The target was a GIY-YIG domain-containing protein.

Target sequence: MAAAKKPKWWVYVLRCADGTLYTGVTTDVPRRLAQHNAGTAAKYTRSRGPVEVVHTEPAKGRGPALRREAAIKKLPRADKLALVARRAA

Starting nanobody, numbered sequentially along the chain: QVQLQESGGGLVQPGGSLRLSCAASGSISSPLYSGWYRQPPGKQREWVATITKGGTTYYADSVKGRFAISRDNAKNTVYLQMNDLKPEDTAVYYCNAYVNYRESWGQGTQVTVSS

The predicted pose of the binder on its target:
Amino acid sequence: MAAAKKPKWWVYVLRCADGTLYTGVTTDVPRRLAQHNAGTAAKYTRSRGPVEVVHTEPAKGRGPALRREAAIKKLPRADKLALVARRAA
Amino acid sequence: QVQLQESGGGLVQPGGSLRLSCAASGSISSPLYSGWYRQPPGKQREWVATITKGGTTYYADSVKGRFAISRDNAKNTVYLQMNDLKPEDTAVYYCNAYVNYRESWGQGTQVTVSS
């Protein structure tokens, strides 16, 4: 009997064409990126495409992903930029 | 560190075809995803296509049915086959790849579709 697979959760940050940042969660980063770029993911990014992934973090489930997403969203812009710059290095 | 180099751009007539290549160099593992973007003259860069590590592909509506993204893992190369080219496809085309939490971008190759 095979155990059911649990999806791996990710928190991600996108940089939009206007320079603003968008934070989200997903189980499939490239699928979600394609949805954002196609205009079928979120109202915020639909008018600000194209987007690119500038930060990702794995999470130990949906709950932890949502908590981390909320924490990142509360960061001042300067702190979000520092987070993104650290991962890009 | 991954380095990407696009090639295959050029001048073509409307209705023509080109195949772009994006060769990766350096000591790399297979990217989580690779993609093609383009920047038309005087416009913002726009997304064209994505291919995932698992081989799933996604396309912008404006190129569906005309463009095909593919990958040759043995050559560390991603391709964009562009068919039925139109003047609005004129742009600098950039490839990217996401490896080890880092996006790498090429420097671009010019595609000009003109009668």
């Amino acid at each position: 009997m095979a155990a059911a697979k649990k999806p791996k959760w990710w928190v991600y940050v996108l940089r939009c064409a206007d320079g603003t940042l968008y934070t989200g969660v997903t189980t499939d980063v490239p699928r979600r990126l394609a949805q954002h770029n196609a205009g079928t993911a979120a109202k915020y990014t639909r008018s600000r495409g194209p987007v690119e992934v500038v930060h990702t973090e794995p999470a130990k489930g949906r709950g932890p992903a949502l908590r981390r997403e909320a924490a990142i969203k509360k960061l001042p812009r300067a702190d979000k930029l520092a987070l993104v710059a650290r991962r890009a290095a | 560190q991954v380095q990407l180099q696009e090639s295959g751009g050029g001048l073509v007539q409307p209705g023509g075809s080109l195949r772009l290549s994006c060769a990766a160099s350096g000591s790399i593992s297979s990217p989580l995803y690779s993609g093609w973007y383009r920047q038309p003259p005087g416009k913002q860069r726009e997304w064209v296509a994505t291919i995932t590590k698992g081989g799933t592909t996604y396309y912008a509506d404006s190129v569906k049915g005309r463009f095909a993204i593919s990958r040759d893992n043995a050559k560390n190369t991603v391709y964009l086959q562009m068919n039925d080219l139109k003047p609005e496809d004129t742009a600098v085309y950039y490839c990217n790849a996401y490896v080890n939490y880092r996006e790498s971008w090429g420097q671009g190759t010019q595609v000009t579709v003109s009668s």

All structures and outcomes described here were computed, and none was measured by experiment.

The starting nanobody served as the parent until a variant improved on it. The first variant changed T to S at position 52 in CDR2 and V to I at position 99 in CDR3. T52 had rested against target P30, while V99 had no persistent contact. Of the two designs, the parent was the better predicted binder. The variant could not be placed reliably on the target, leaving the cause unclear.

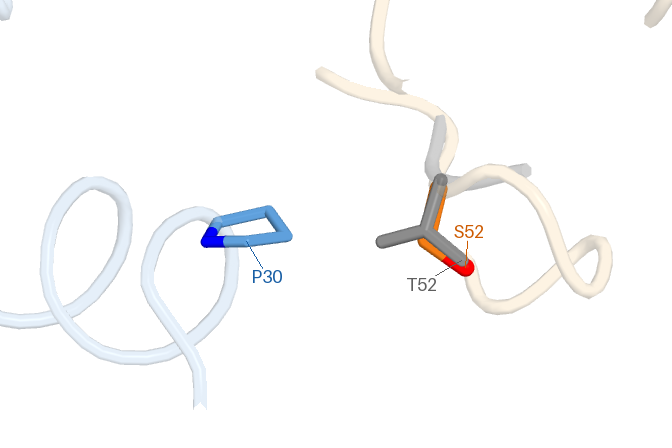
T to S at position 52 is overlaid on the parent's pose near target P30, with the old side chain gray, the new one orange and the target blue. In every panel, a dashed line is a polar contact in that particular model; only those that persist from model to model count as bonds in the text.

Y to L at position 33 in CDR1 was paired with T to S at position 52. Both original residues had touched target P30, and Y33 also met target L33. The pair seemed to hurt predicted binding. No dependable binding mode emerged, possibly because two side chains around the same proline shrank together.

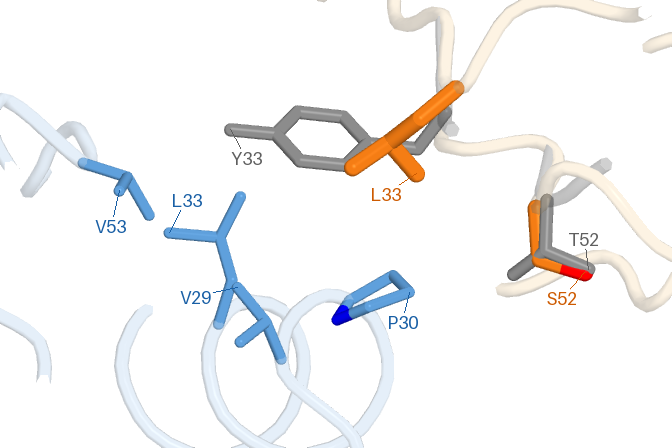
Y to L at position 33 and T to S at position 52 are overlaid on the parent's pose near target V29, P30, L33 and V53.

Another variant combined Y to G at position 33, Y to L at position 58 and Y to F at position 101. Y33 had covered target P30 and L33, Y58 lay against target R31 and A34, and Y101 grazed target T56 and R87. The prediction was a loss of binding. The variant's placement was uncertain, and removing two aromatic rings may have left the target helix poorly covered.

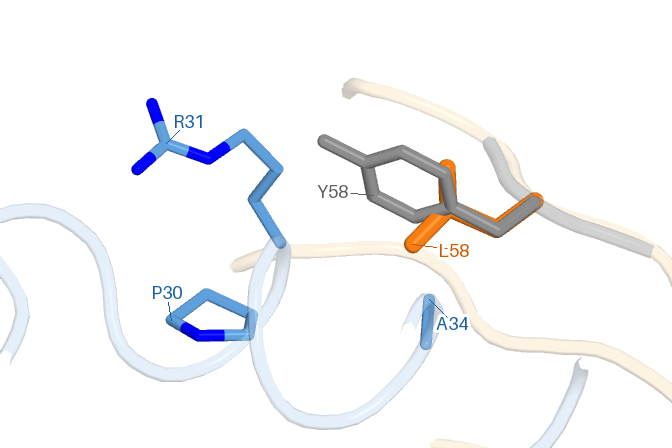
Y to L at position 58 is overlaid on the parent's pose near target P30, R31 and A34.

The same helix-facing tyrosines were mutated, Y to I at position 33 and Y to N at position 58, along with R to F at position 102, which had brushed target A88 and A89. Between parent and variant, the prediction favored the parent. The modelled complex was unreliable, again perhaps through lost packing on the helix.

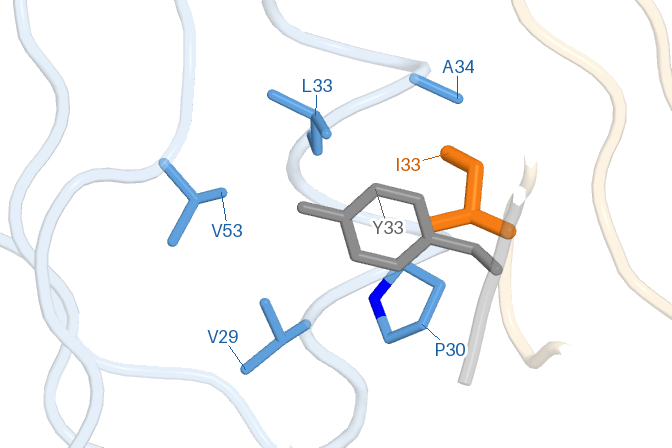
Y to I at position 33 is shown with target V29, P30, L33, A34 and V53.

L to K at position 32 accompanied R to Q at position 102. L32 had contacted target P30, and R102 had just reached the target's C-terminus. These mutations appeared to weaken predicted binding. No clear pose was found, but a charged lysine may be a poor partner for the nonpolar proline ring.

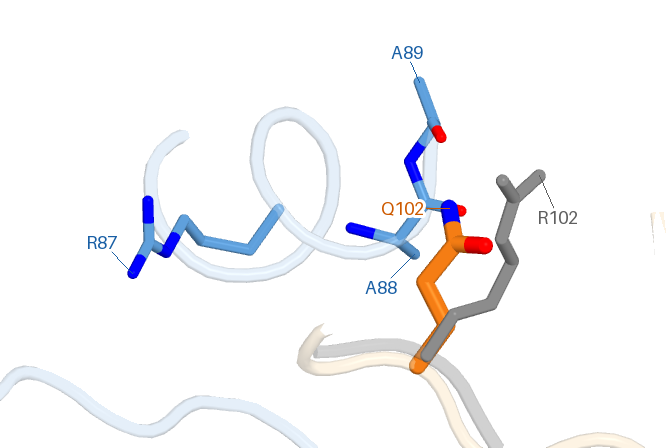
R to Q at position 102 is overlaid on the parent's pose near target R87, A88 and A89.

L to A at position 32 and R to F at position 102 altered the same contacts, with target P30 and the C-terminus. The computed result was a loss. Without a trustworthy structure, neither mutation could be singled out.

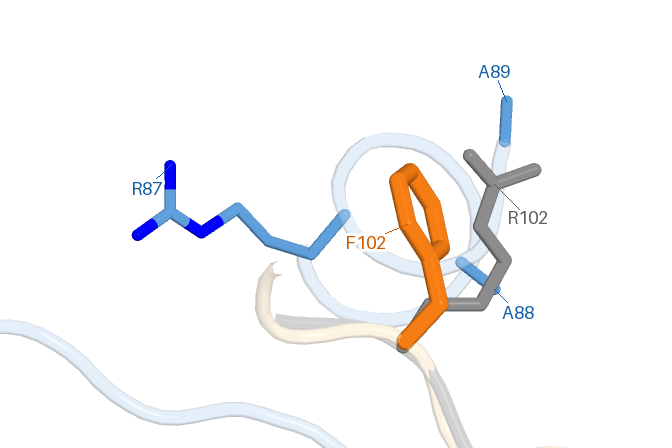
R to F at position 102 is overlaid on the parent's pose near target R87, A88 and A89.

The next variant carried L to P at position 32, T to S at position 52 and E to D at position 103. L32 and T52 had touched target P30, while E103 hydrogen-bonded to the backbone of target V53 and lay near the like-charged target E52. The parent was predicted to be the better binder. The variant had no reliable pose. Aspartate kept the negative charge, and proline may have distorted CDR1.

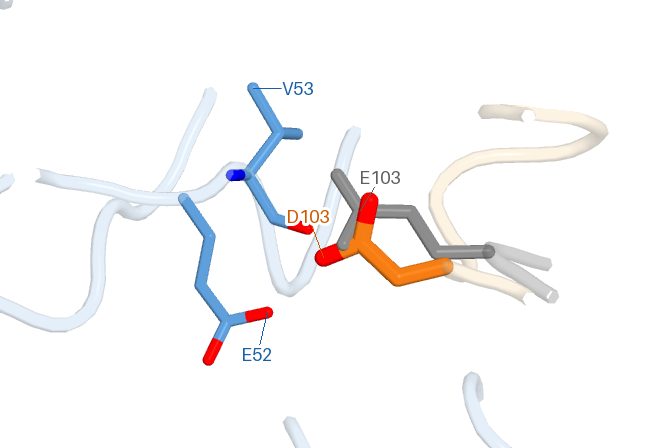
E to D at position 103 is overlaid on the parent's pose near target E52 and V53.

Y to L at position 33 and V to I at position 99 were combined with E to S at position 103. Y33 had lain on target P30 and L33, V99 lacked a steady partner, and E103 sat beside target E52 and V53. The combination seemed to help predicted binding greatly and became the parent. Binder L33 kept the tyrosine's contacts, and I99 still had no lasting ones. S103 hydrogen-bonded to target E52 and packed against target V54. Binder Y37 gained a hydrogen bond to the backbone of target V51, and binder Y98 added contacts with target V54 and H55. Replacing charge repulsion with a hydrogen bond was the likeliest explanation, although no variant isolated that mutation.

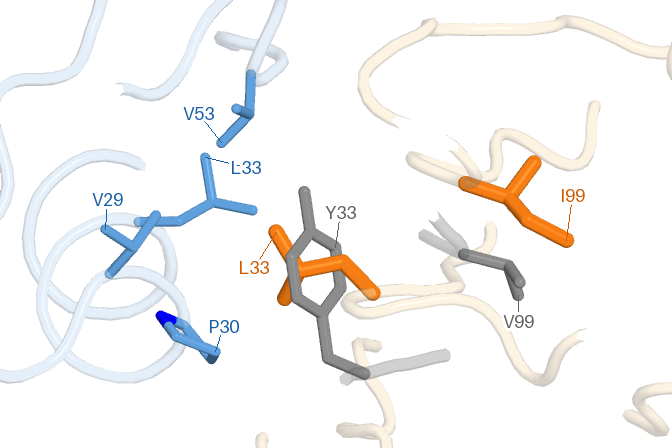
Y to L at position 33 and V to I at position 99 are shown with target V29, P30, L33 and V53.

This parent received L to Y at position 32, Y to W at position 98 and S to N at position 104. L32 had touched target P30, and S104 had no stable contact. Y98 had run along target V53 to T56, hydrogen-bonding to that threonine's backbone and side chain. The binding prediction was a loss. Y32 additionally reached target V29, but W98 no longer engaged target T56, and binder R102 lost its packing against target R87. Losing the hydrogen bonds of Y98 probably outweighed any added packing.

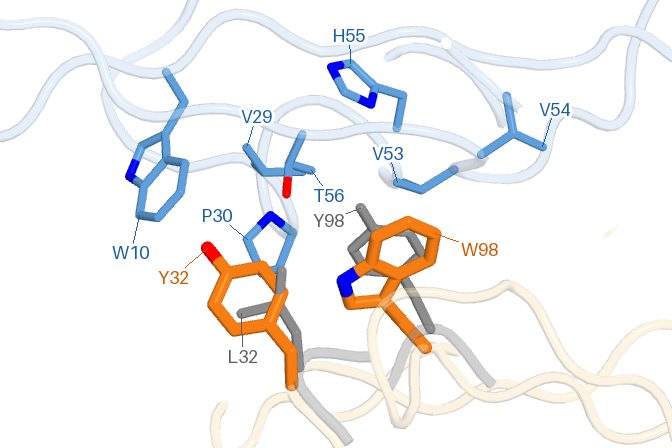
Y to W at position 98 and L to Y at position 32 are shown with target W10, V29, P30 and V53 to T56.

S to A at position 29, which had no regular contact, was paired with T to S at position 52, which faced target P30. Of parent and variant, the variant was the better predicted binder, and both mutations were carried forward. S52 still met target P30, binder L32 shifted from that proline to target V29, and binder W47 gained contact with target A34. A subtle resettling on the helix may have helped. S52 had earlier appeared only in poorer variants, so either the background mattered or A29 supplied the gain.

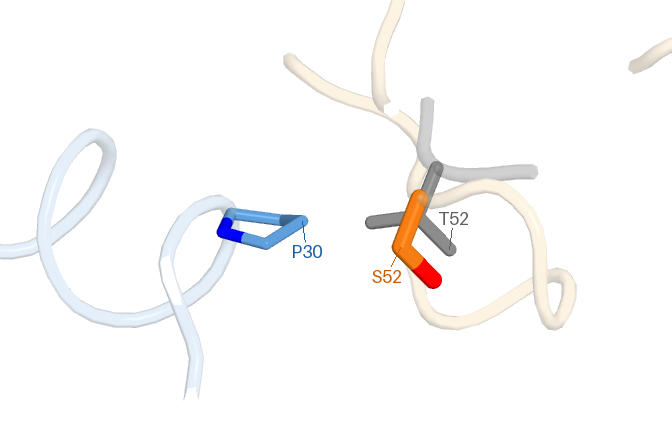
T to S at position 52 is shown with target P30.

Y to V at position 58, N to G at position 96 and R to H at position 102 followed. Y58 had spanned target R31 and A34, N96 skimmed target E52, and R102 had no consistent partner. The set appeared to hurt predicted binding severely. V58 reached only target A34, G96 made no steady contact, and H102 met target R87. Binder L33 moved from target L33 to V53, binder L32 left target V29, and binder Y37 lost its hydrogen bond to target N37. Together these shifts suggested a loosened hold on the helix.

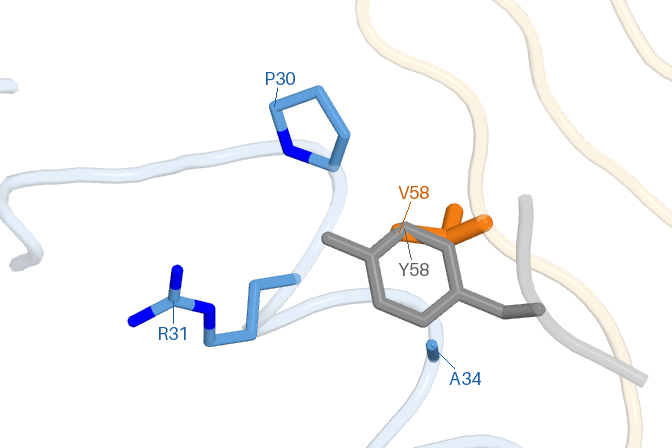
Y to V at position 58 is shown with target P30, R31 and A34.

L to E at position 33 was combined with Y to R at position 58 and Y to H at position 101. Binder L33 had covered target P30 and L33, Y58 met target R31 and A34, and Y101 made only glancing contacts. The computed outcome was a large loss. No credible pose remained. Glutamate would plausibly bury a charge in a nonpolar patch, and arginine could repel target R31.

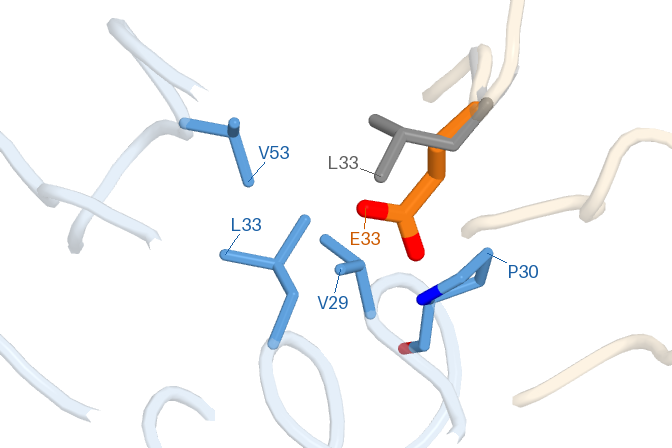
L to E at position 33 is overlaid on the parent's pose near target V29, P30, L33 and V53.

L to I at position 33 came with S to D at position 103. The leucine had packed against target P30 and L33, and the serine had hydrogen-bonded to target E52. The parent was by far the better predicted binder. The variant could not be positioned with confidence. Aspartate probably restored the repulsion with target E52, and β-branched isoleucine may also have fitted less well.

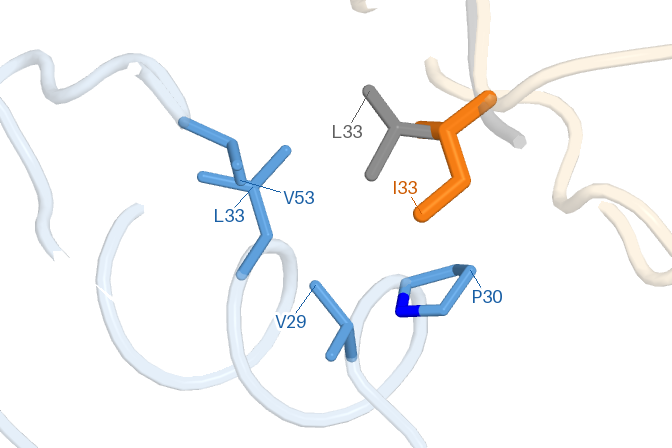
L to I at position 33 is overlaid on the parent's pose near target V29, P30, L33 and V53.

Y to L at position 58 was tested with N to S at position 100. Y58 had lain across target R31 and A34, and N100 grazed target R87. The pair seemed to reduce predicted binding. L58 touched target P30 and A34 but not R31, while S100 behaved much like the asparagine. Binder L32 and W47 lost target V29 and A38, respectively. Leucine may have lacked the reach and flat face that suited tyrosine to the arginine.

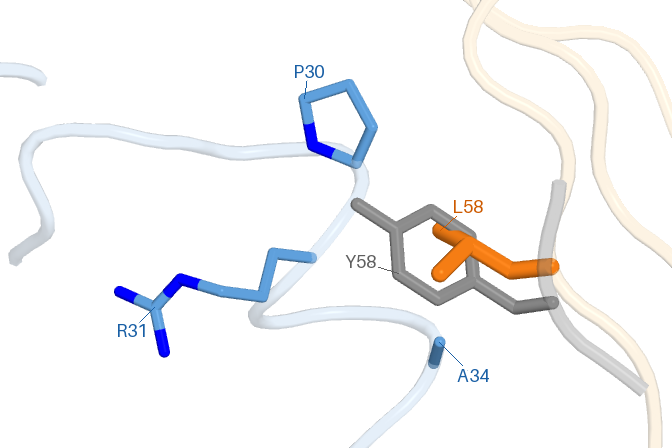
Y to L at position 58 is shown with target P30, R31 and A34.

A further variant carried L to Y at position 32, S to G at position 52 and Y to D at position 101. L32 had touched target V29, S52 met target P30, and Y101 brushed target V54, T56, R87 and A88. The prediction was essentially no change, so the parent was kept. Y32 made no steady contact, and G52 and D101 made only faint ones. New packing of binder L33 on target V53 and binder Y58 on target P30 may have compensated.

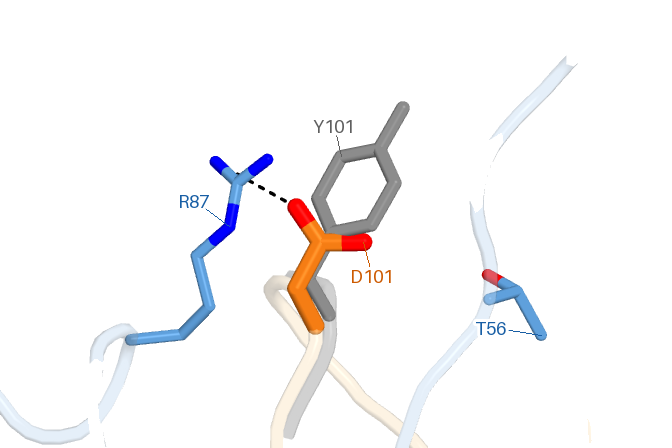
Y to D at position 101 is shown with target T56 and R87.

L to E at position 32 and L to R at position 33 replaced leucines that together had contacted target V29, P30 and L33. Of the two designs, the parent was expected to bind far better. The variant yielded no convincing complex, probably because charged side chains suited this hydrophobic patch poorly.

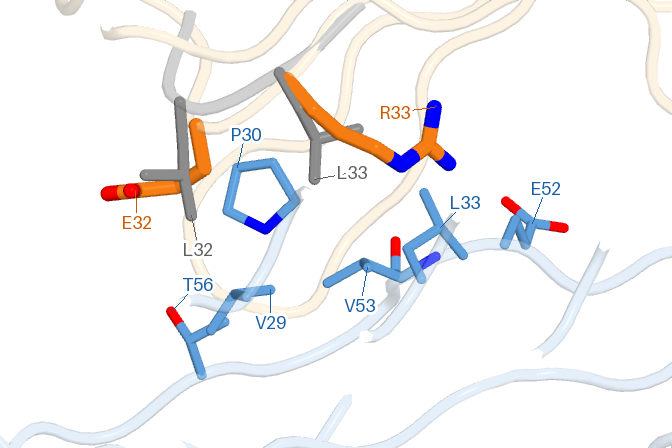
L to E at position 32 and L to R at position 33 are overlaid on the parent's pose near target V29, P30, L33, E52, V53 and T56.

The best design overall carried S to A at position 29, Y to L at position 33, T to S at position 52, V to I at position 99 and E to S at position 103. Its interface was modelled with confidence, and it was predicted to bind far better than the starting nanobody.

Final sequence: QVQLQESGGGLVQPGGSLRLSCAASGSIASPLLSGWYRQPPGKQREWVATISKGGTTYYADSVKGRFAISRDNAKNTVYLQMNDLKPEDTAVYYCNAYINYRSSWGQGTQVTVSS

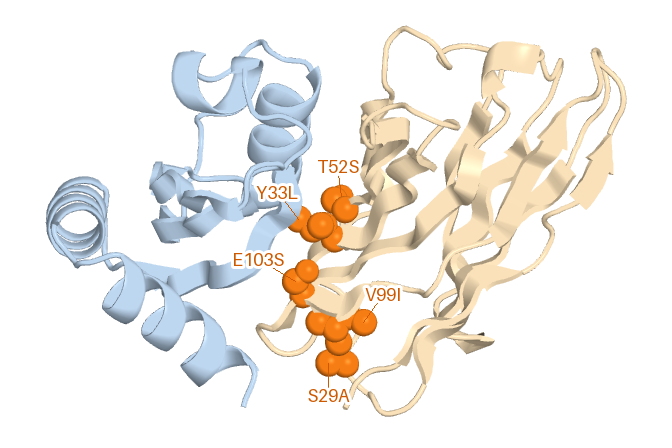
The final complex is shown with the target pale blue, the binder pale orange and the mutated side chains as orange spheres.

Overall, the predictions favored nonpolar packing on the target helix from V29 to A38 and hydrogen bonding along the target strand from V51 to T56. Against the helix, the preferred binder had leucine at position 33 and tyrosine at position 58, supported by framework W47. Along the strand, it had tyrosine at position 98 to bond with target T56, and a small, neutral hydrogen-bonding residue at position 103 beside target E52. Framework Y37, R45 and W105 completed the interface but, like W47, were never varied. Binder positions 32, 52 and 101 appeared more tolerant once these contacts were in place. Because mutations always came in groups, these preferences remained inferences. The predictions disfavored charge at position 33, an acidic residue at position 103, non-aromatic replacements for Y58 and loss of the hydrogen bonds made by Y98.